Engineer: A lone tryptophan sits on a loop beside the strands of this site. The target is a lysine-specific metallo-endopeptidase domain-containing protein from Burkholderiaceae, and the binder is an 82-residue minibinder.

Target: MSGFSSENKYGFKANEEEEWVTVHSTAVTNTNPGSMVYVNVNTERICQNMSNKEFREIINSILQRAIPLVDVRVHALTLWTPGERARVQRWFGRNDESAHTILLNGIPRIAAVLRSLSPANFVRTGSDRDRATGCMPNPAAPGQEAAHVCAPDTATHTVSISPLFCTMRHWSDNSDSRVSTVIHEVTHFLDTMATQDNKYTIAFTLRDWAQSNSDLALNNADSVAGYIVEGD

Starting binder: SAEEELARLERELAEAAYEYVRISRKGRNASDDDKRELERLRRRIVRLVIRILRVRFENGLSDEKPIPEEDAEFVNFTITFQ

A model of the two together, with the target as the first chain:
Amino acid sequence: MSGFSSENKYGFKANEEEEWVTVHSTAVTNTNPGSMVYVNVNTERICQNMSNKEFREIINSILQRAIPLVDVRVHALTLWTPGERARVQRWFGRNDESAHTILLNGIPRIAAVLRSLSPANFVRTGSDRDRATGCMPNPAAPGQEAAHVCAPDTATHTVSISPLFCTMRHWSDNSDSRVSTVIHEVTHFLDTMATQDNKYTIAFTLRDWAQSNSDLALNNADSVAGYIVEGD
Amino acid sequence: SAEEELARLERELAEAAYEYVRISRKGRNASDDDKRELERLRRRIVRLVIRILRVRFENGLSDEKPIPEEDAEFVNFTITFQ
Repeated sequence: MSGFSSENKYGFKANEEEEWVTVHSTAVTNTNPGSMVYVNVNTERICQNMSNKEFREIINSILQRAIPLVDVRVHALTLWTPGERARVQRWFGRNDESAHTILLNGIPRIAAVLRSLSPANFVRTGSDRDRATGCMPNPAAPGQEAAHVCAPDTATHTVSISPLFCTMRHWSDNSDSRVSTVIHEVTHFLDTMATQDNKYTIAFTLRDWAQSNSDLALNNADSVAGYIVEGD
Repeated sequence: SAEEELARLERELAEAAYEYVRISRKGRNASDDDKRELERLRRRIVRLVIRILRVRFENGLSDEKPIPEEDAEFVNFTITFQ
């Protein structure tokens, strides 16, 4: 009954019971005497369906699963066995030396960024911290995006989430999940693989599409994430 | 004393807040160094706020509940000047 009047354009509901606490300070008097600085704070939940303690635990769980998945792929790419060549062909439409080089350069860098992440890197889409990355969130399809990053902002590696991230399934080896979403977004950073969103669909269709679109698949965030999370 | 510590903390907060706003006004013109400085200042502001609130509460100077340190990463703020 009341939800339509309380949501912002990124899908977060207003919480009218949350109060901002004012912490003020007098400015240094030697440059502008009598000025007052007011810092207003609150502790908003990042996901509105859980506590921040639960959110912290969810992020840590995501990272604890994601990092080994990427590490396994790095090891398998290093050995470059027939089994790994077949997996690369299946997800990317080719397994030549150039594809191998792209993946062998990019996948370890995904692992490195994932190791640097903590709950502190995760913010709400549309927040001041999201805007500080230097990219503008796109509200054109609210509720369809689980997360985004600003690819050039490798200084903070900020991951901006929407309410969909908060309610989606935690893990799957073949469907969208919080784990695959985080991996997907990390592939976009310029210091990992600088991927684009060339195709976003279910795993079967992605692999089929890749056979006729190998250059696009190798630079496709959803394809890289699928390759990493797929069960053996 | 608590009063001396609070005066120091409040001065540091004001200085951090001014610098945060100054850099934030660059918007899309912010360099990578500016973005790193904004994140450093954000963390500093939050730590100062948490400390100020705790010192005030523990010394009977405010009824505002302290923010637990484990919630630092979830603190939002706005800054205004008067």

Analyst: Every structure and effect here is a computed prediction, with no lab measurement behind it.

Engineer: If the binder's Asn76→Trp variant were built, would it beat the starting design?

Analyst: Probably not; it is predicted to fall far short. On the binder's strand, Asn76 pairs backbones with target Asn42 and hydrogen-bonds to target Glu44. The variant cannot be placed reliably, so a poor fit for the bulky ring is only an inference. Asn76 stays.

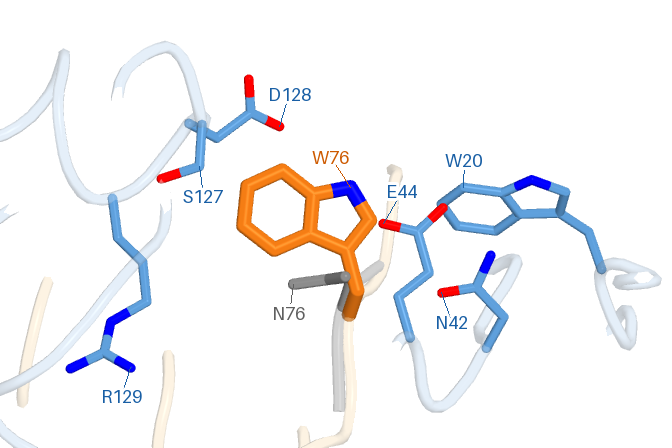
Asn76→Trp overlaid on the earlier pose near target Asn42 and Glu44, with the old side chain gray, the new one orange and target residues blue. Dashes in these pictures mark polar contacts in a single prediction; the text goes by what most predictions agree on, which may be fewer bonds.

Engineer: Is binding increased, decreased or unchanged by Lys35→Ala?

Analyst: Decreased, by prediction. From the binder's second helix, Lys35 hydrogen-bonds to the backbone of target Thr133. Alanine's side chain cannot, which may explain the drop, though the variant's placement is uncertain. Lys35 stays.

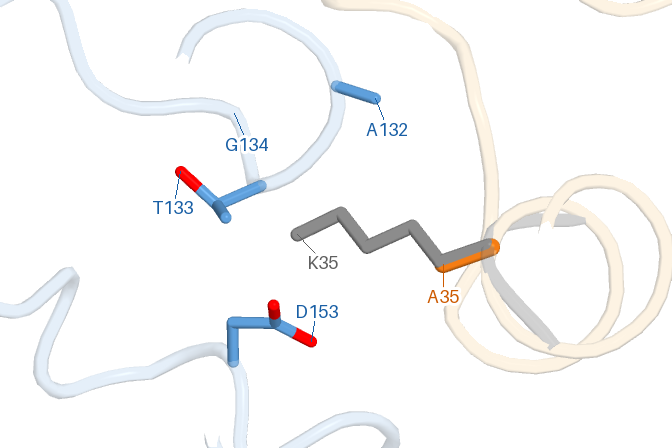
Lys35→Ala overlaid on the earlier pose near target Thr133 and Asp153.

Engineer: Could Glu73→Pro boost binding?

Analyst: Yes, a boost is predicted. This binder loop position gives up a salt bridge to target Arg56, stays against target Ala120 and gains a backbone hydrogen bond to target Arg129. Proline may stiffen the loop in a useful shape. This becomes the working design.

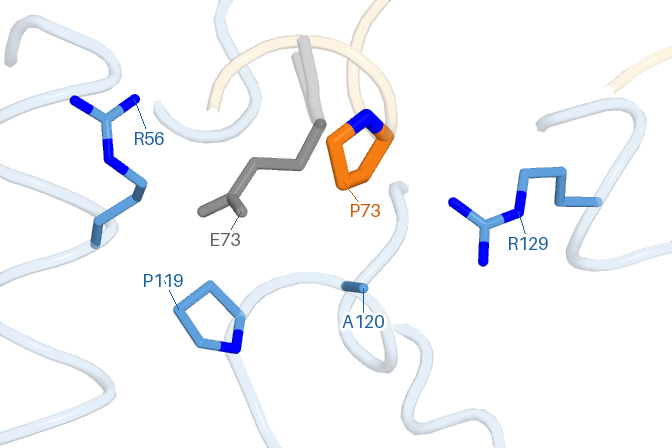
Glu73→Pro with target Arg56, Ala120 and Arg129.

Engineer: Does Phe74→Met strengthen binding?

Analyst: No, modelled binding gets far weaker. In the binder's loop, both residues pair backbones with target Glu44 and nestle against target Ile46, Asn52, Phe55 and Arg56. Those contacts don't explain the loss, but a flexible chain may fill the pocket less well than a flat ring. Phe74 stays.

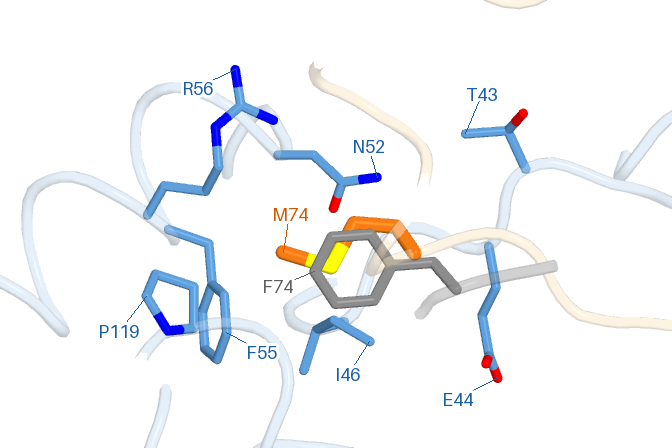
Phe74→Met with target Ile46, Asn52, Phe55 and Arg56.

Engineer: Do Asp71→Gln and Thr78→Tyr together weaken the interaction?

Analyst: Yes, the predicted weakening is large. Binder loop residue Asp71 touches target Thr43 and forms a salt bridge with target Arg56. On the binder's strand, Thr78 lies against target Trp20 and bonds to target Asn40 through backbone and side chain. The variant has no dependable pose, and neither the lost charge nor the added bulk can be blamed alone. Both substitutions are dropped.

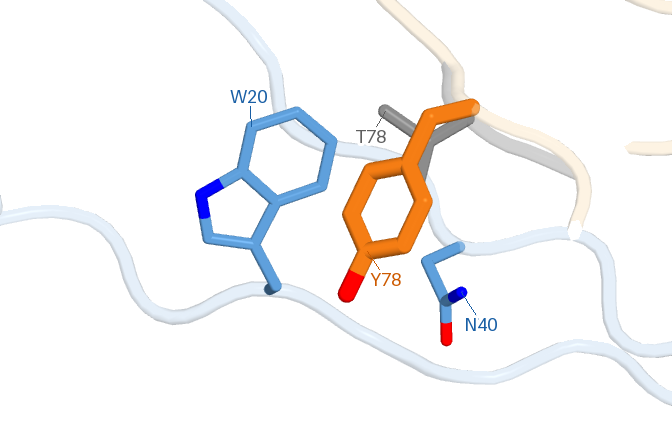
Thr78→Tyr overlaid on the earlier pose near target Trp20 and Asn40.

Engineer: Would Phe74→Thr bind better or worse than the working design?

Analyst: Worse, as computed. Threonine keeps the backbone pairing and contact with target Ile46 and Asn52, adding a hydrogen bond to the latter, but loses target Phe55 and Arg56. Binder Ala14 also leaves target Val37. The pocket again seems to prefer a ring, though the contacts don't show why methionine suffers more. Phe74 stays.

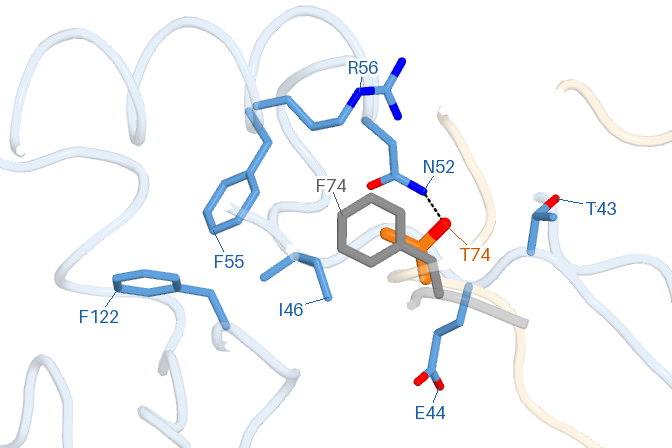
Phe74→Thr with target Ile46, Asn52 and Phe55.

Engineer: If Val49→Ala were built, would it beat the working design?

Analyst: Most likely, the prediction says. This second-helix position shifts from target Val41 to Val23, while binder Phe77 loses contact with target Val39 and Val41. The smaller side chain may let the helix settle differently, but the contacts leave the gain unexplained. Ala49 is carried forward.

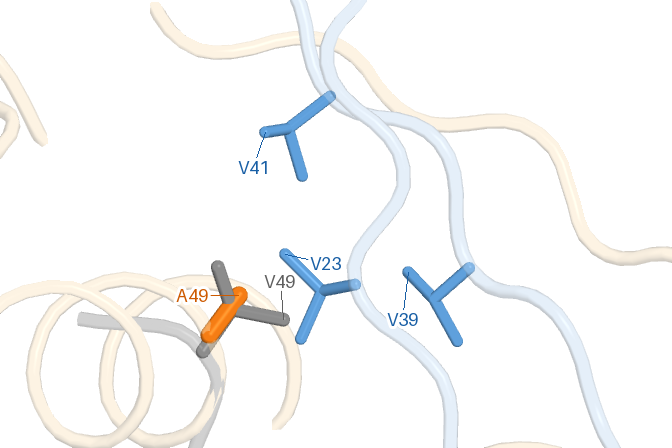
Val49→Ala with target Val23, Val39 and Val41.

Engineer: How would you classify the effect of Asp32→Leu on binding?

Analyst: As a predicted increase. On the binder's second helix, Asp32 only grazes target Ala155, whereas leucine rests against it, plausibly a better partner for a methyl group. Binder Glu39 also gains contact with target Thr156, and binder Asn76 regains its hydrogen bond to target Glu44. Leu32 is kept.

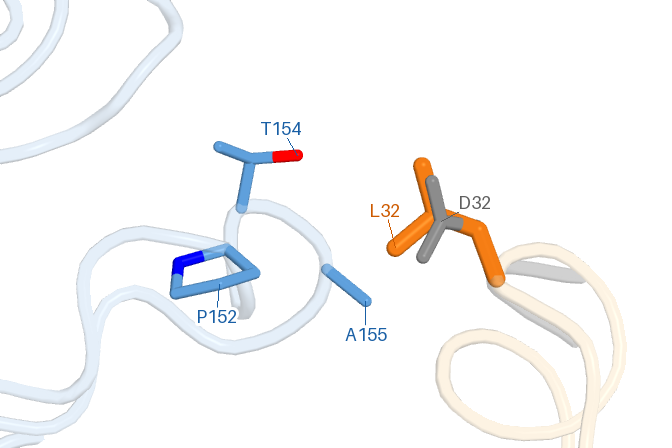
Asp32→Leu with target Pro152, Thr154 and Ala155.

Engineer: Could Arg36→Ile raise affinity?

Analyst: No, it is expected to lower it. Either residue meets target Ala155 from the second helix, but binder Lys35 loses its bond to target Thr133. That echoes the Lys35→Ala step and suggests the bond matters. Arg36 stays.

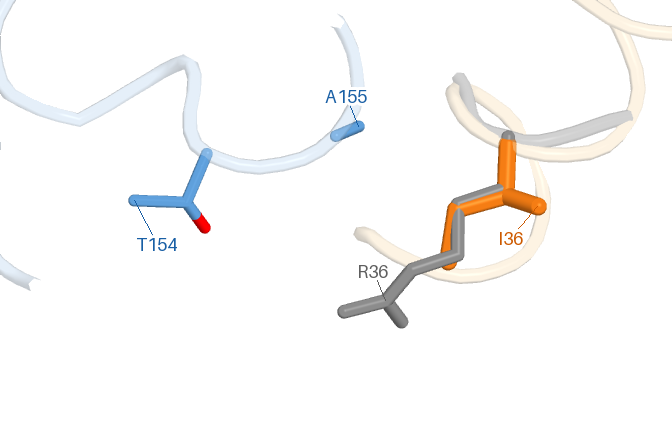
Arg36→Ile with target Thr154 and Ala155.

Engineer: Does Glu39→Ala strengthen binding?

Analyst: No, predicted binding stays about the same. On the binder's second helix, Glu39 leans on target Thr156, which alanine scarcely reaches. Binder Pro73 recovers a backbone hydrogen bond to target Arg129, perhaps compensating. Glu39 stays.

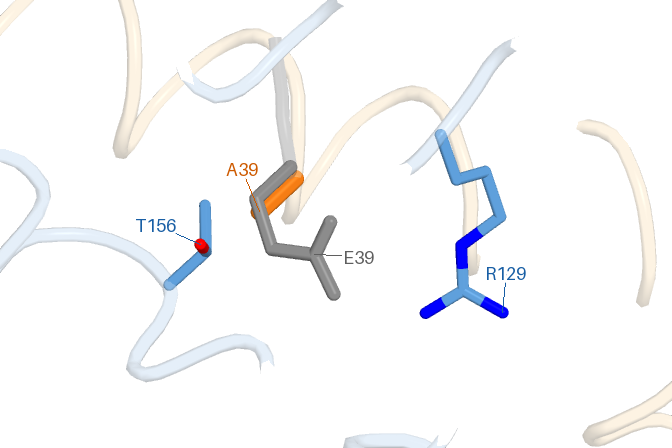
Glu39→Ala with target Arg129 and Thr156.

Engineer: Do Glu70→Asp and Ile79→Arg together weaken the interaction?

Analyst: No, the modelled interaction tightens. In the binder's loop, Asp70 keeps glutamate's packing and backbone hydrogen bond with target Arg56 and adds a salt bridge to it. On the binder's strand, Ile79 only brushes target Val37, Tyr38 and Val39, while arginine lies against Val37. Binder Glu10 and Thr80 gain hydrogen bonds to target His24 and Asn40 respectively, and binder Phe81 meets target Val28. Both substitutions are kept, with neither credited alone.

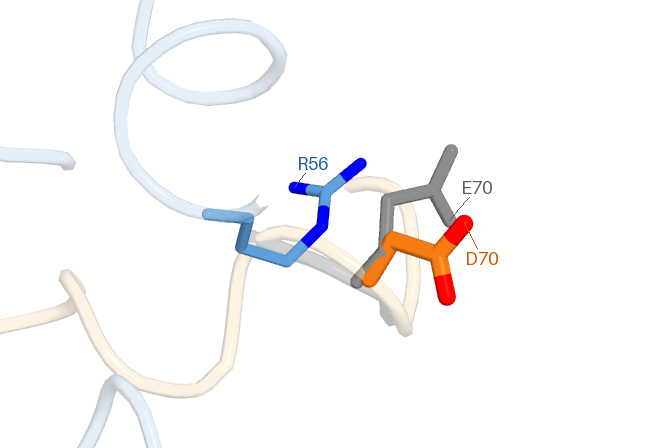
Glu70→Asp with target Arg56.

Engineer: Would Leu53→Val bind better or worse than the working design?

Analyst: Far worse, by prediction. From the binder's second helix, Leu53 presses on target Val23, and valine seems too short to maintain that hydrophobic contact. Binder Leu13 gains target His24, but binder Thr78 loses its side-chain bond to target Asn40, and binder Phe81 leaves target Val28. Leu53 stays.

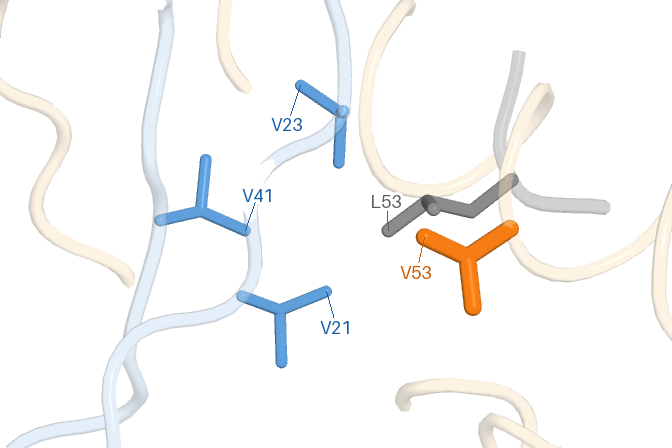
Leu53→Val with target Val21, Val23 and Val41.

Engineer: If Arg43→Asp were built, would it come out ahead?

Analyst: Probably not; the two are predicted to be about even. On the binder's second helix, Arg43 just skims target Ala120 and aspartate makes no lasting contact, so the charge reversal probably has little to disturb. Arg43 stays.

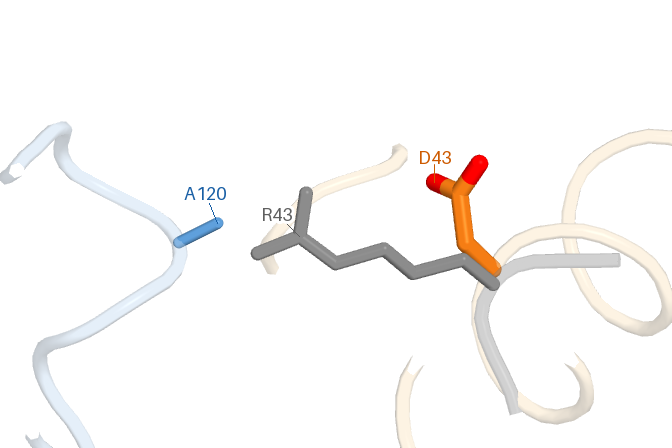
Arg43→Asp with target Ala120.

Engineer: Does Glu39→Asp leave binding increased, decreased or unchanged?

Analyst: Essentially unchanged, as computed. The shorter acid still touches target Thr156. Together with the alanine result, this suggests that neither length nor charge is critical here. Glu39 stays.

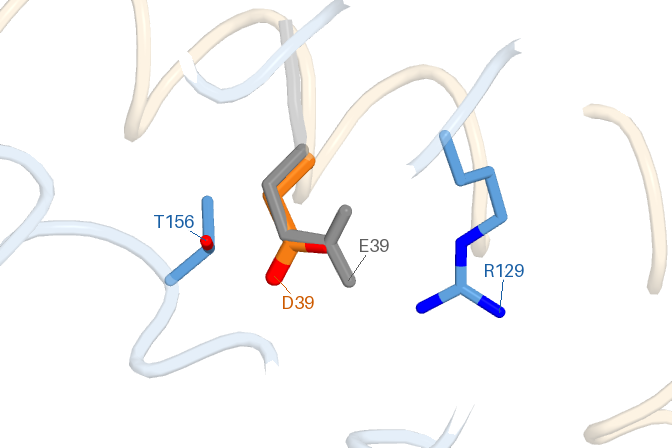
Glu39→Asp with target Arg129 and Thr156.

Engineer: Could Glu10→Tyr boost binding?

Analyst: No, a large reduction is predicted. On the binder's first helix, Glu10 both touches and hydrogen-bonds to target His24, while tyrosine only touches it. The binder's own Arg56 gains a bond to the backbone of target Thr22, but binder Thr78 loses its side-chain bond to target Asn40. The lost bonds may outweigh the new one. Glu10 stays.

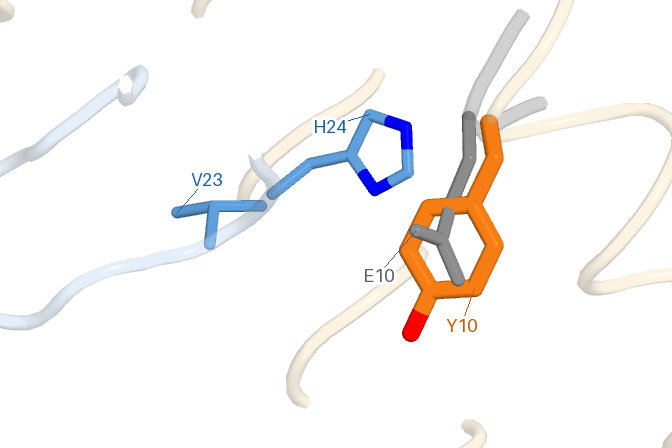
Glu10→Tyr with target Val23 and His24.

Engineer: Which design is best overall?

Analyst: The one carrying Asp32→Leu, Val49→Ala, Glu70→Asp, Glu73→Pro and Ile79→Arg. It is predicted to bind far better than the start, with a confidently modelled interface.

Final binder: SAEEELARLERELAEAAYEYVRISRKGRNASLDDKRELERLRRRIVRLAIRILRVRFENGLSDEKPIPEDDAPFVNFTRTFQ

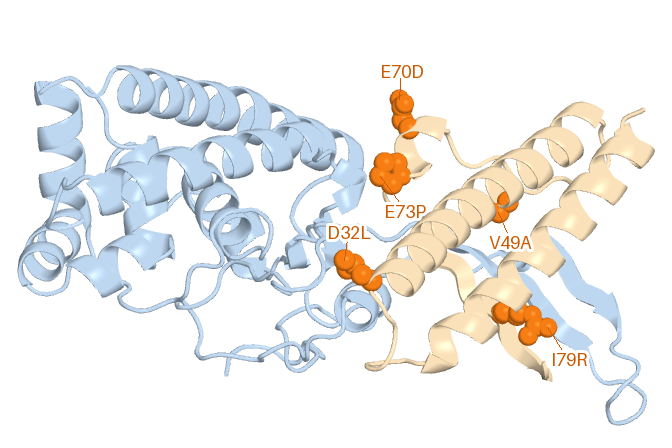
The final complex, with the target pale blue, the binder pale orange and side chains that differ from the start as orange spheres.

Engineer: What does this target want from a binder?

Analyst: The predictions favor a binder strand that pairs backbones with target Met36, Tyr38, Asn40 and Asn42, carrying compact polar side chains at 76 and perhaps 78. They favor an aromatic ring at binder 74 beside target Ile46 and Phe55, leucine's reach at 53 toward target Val23, and hydrogen bonds from binder Glu10 to target His24 and binder Lys35 to target Thr133.

Around these, they prefer a binder with hydrophobic Leu32, small Ala49 and rigid Pro73. Acids at 70 and 71 facing target Arg56, and arginine at 79, have support only from paired substitutions. Binder positions 39 and 43 appear tolerant. The changes to avoid, by prediction, are bulky rings at 10 or 76, shorter side chains at 35 or 53, isoleucine at 36, and loss of the ring at 74.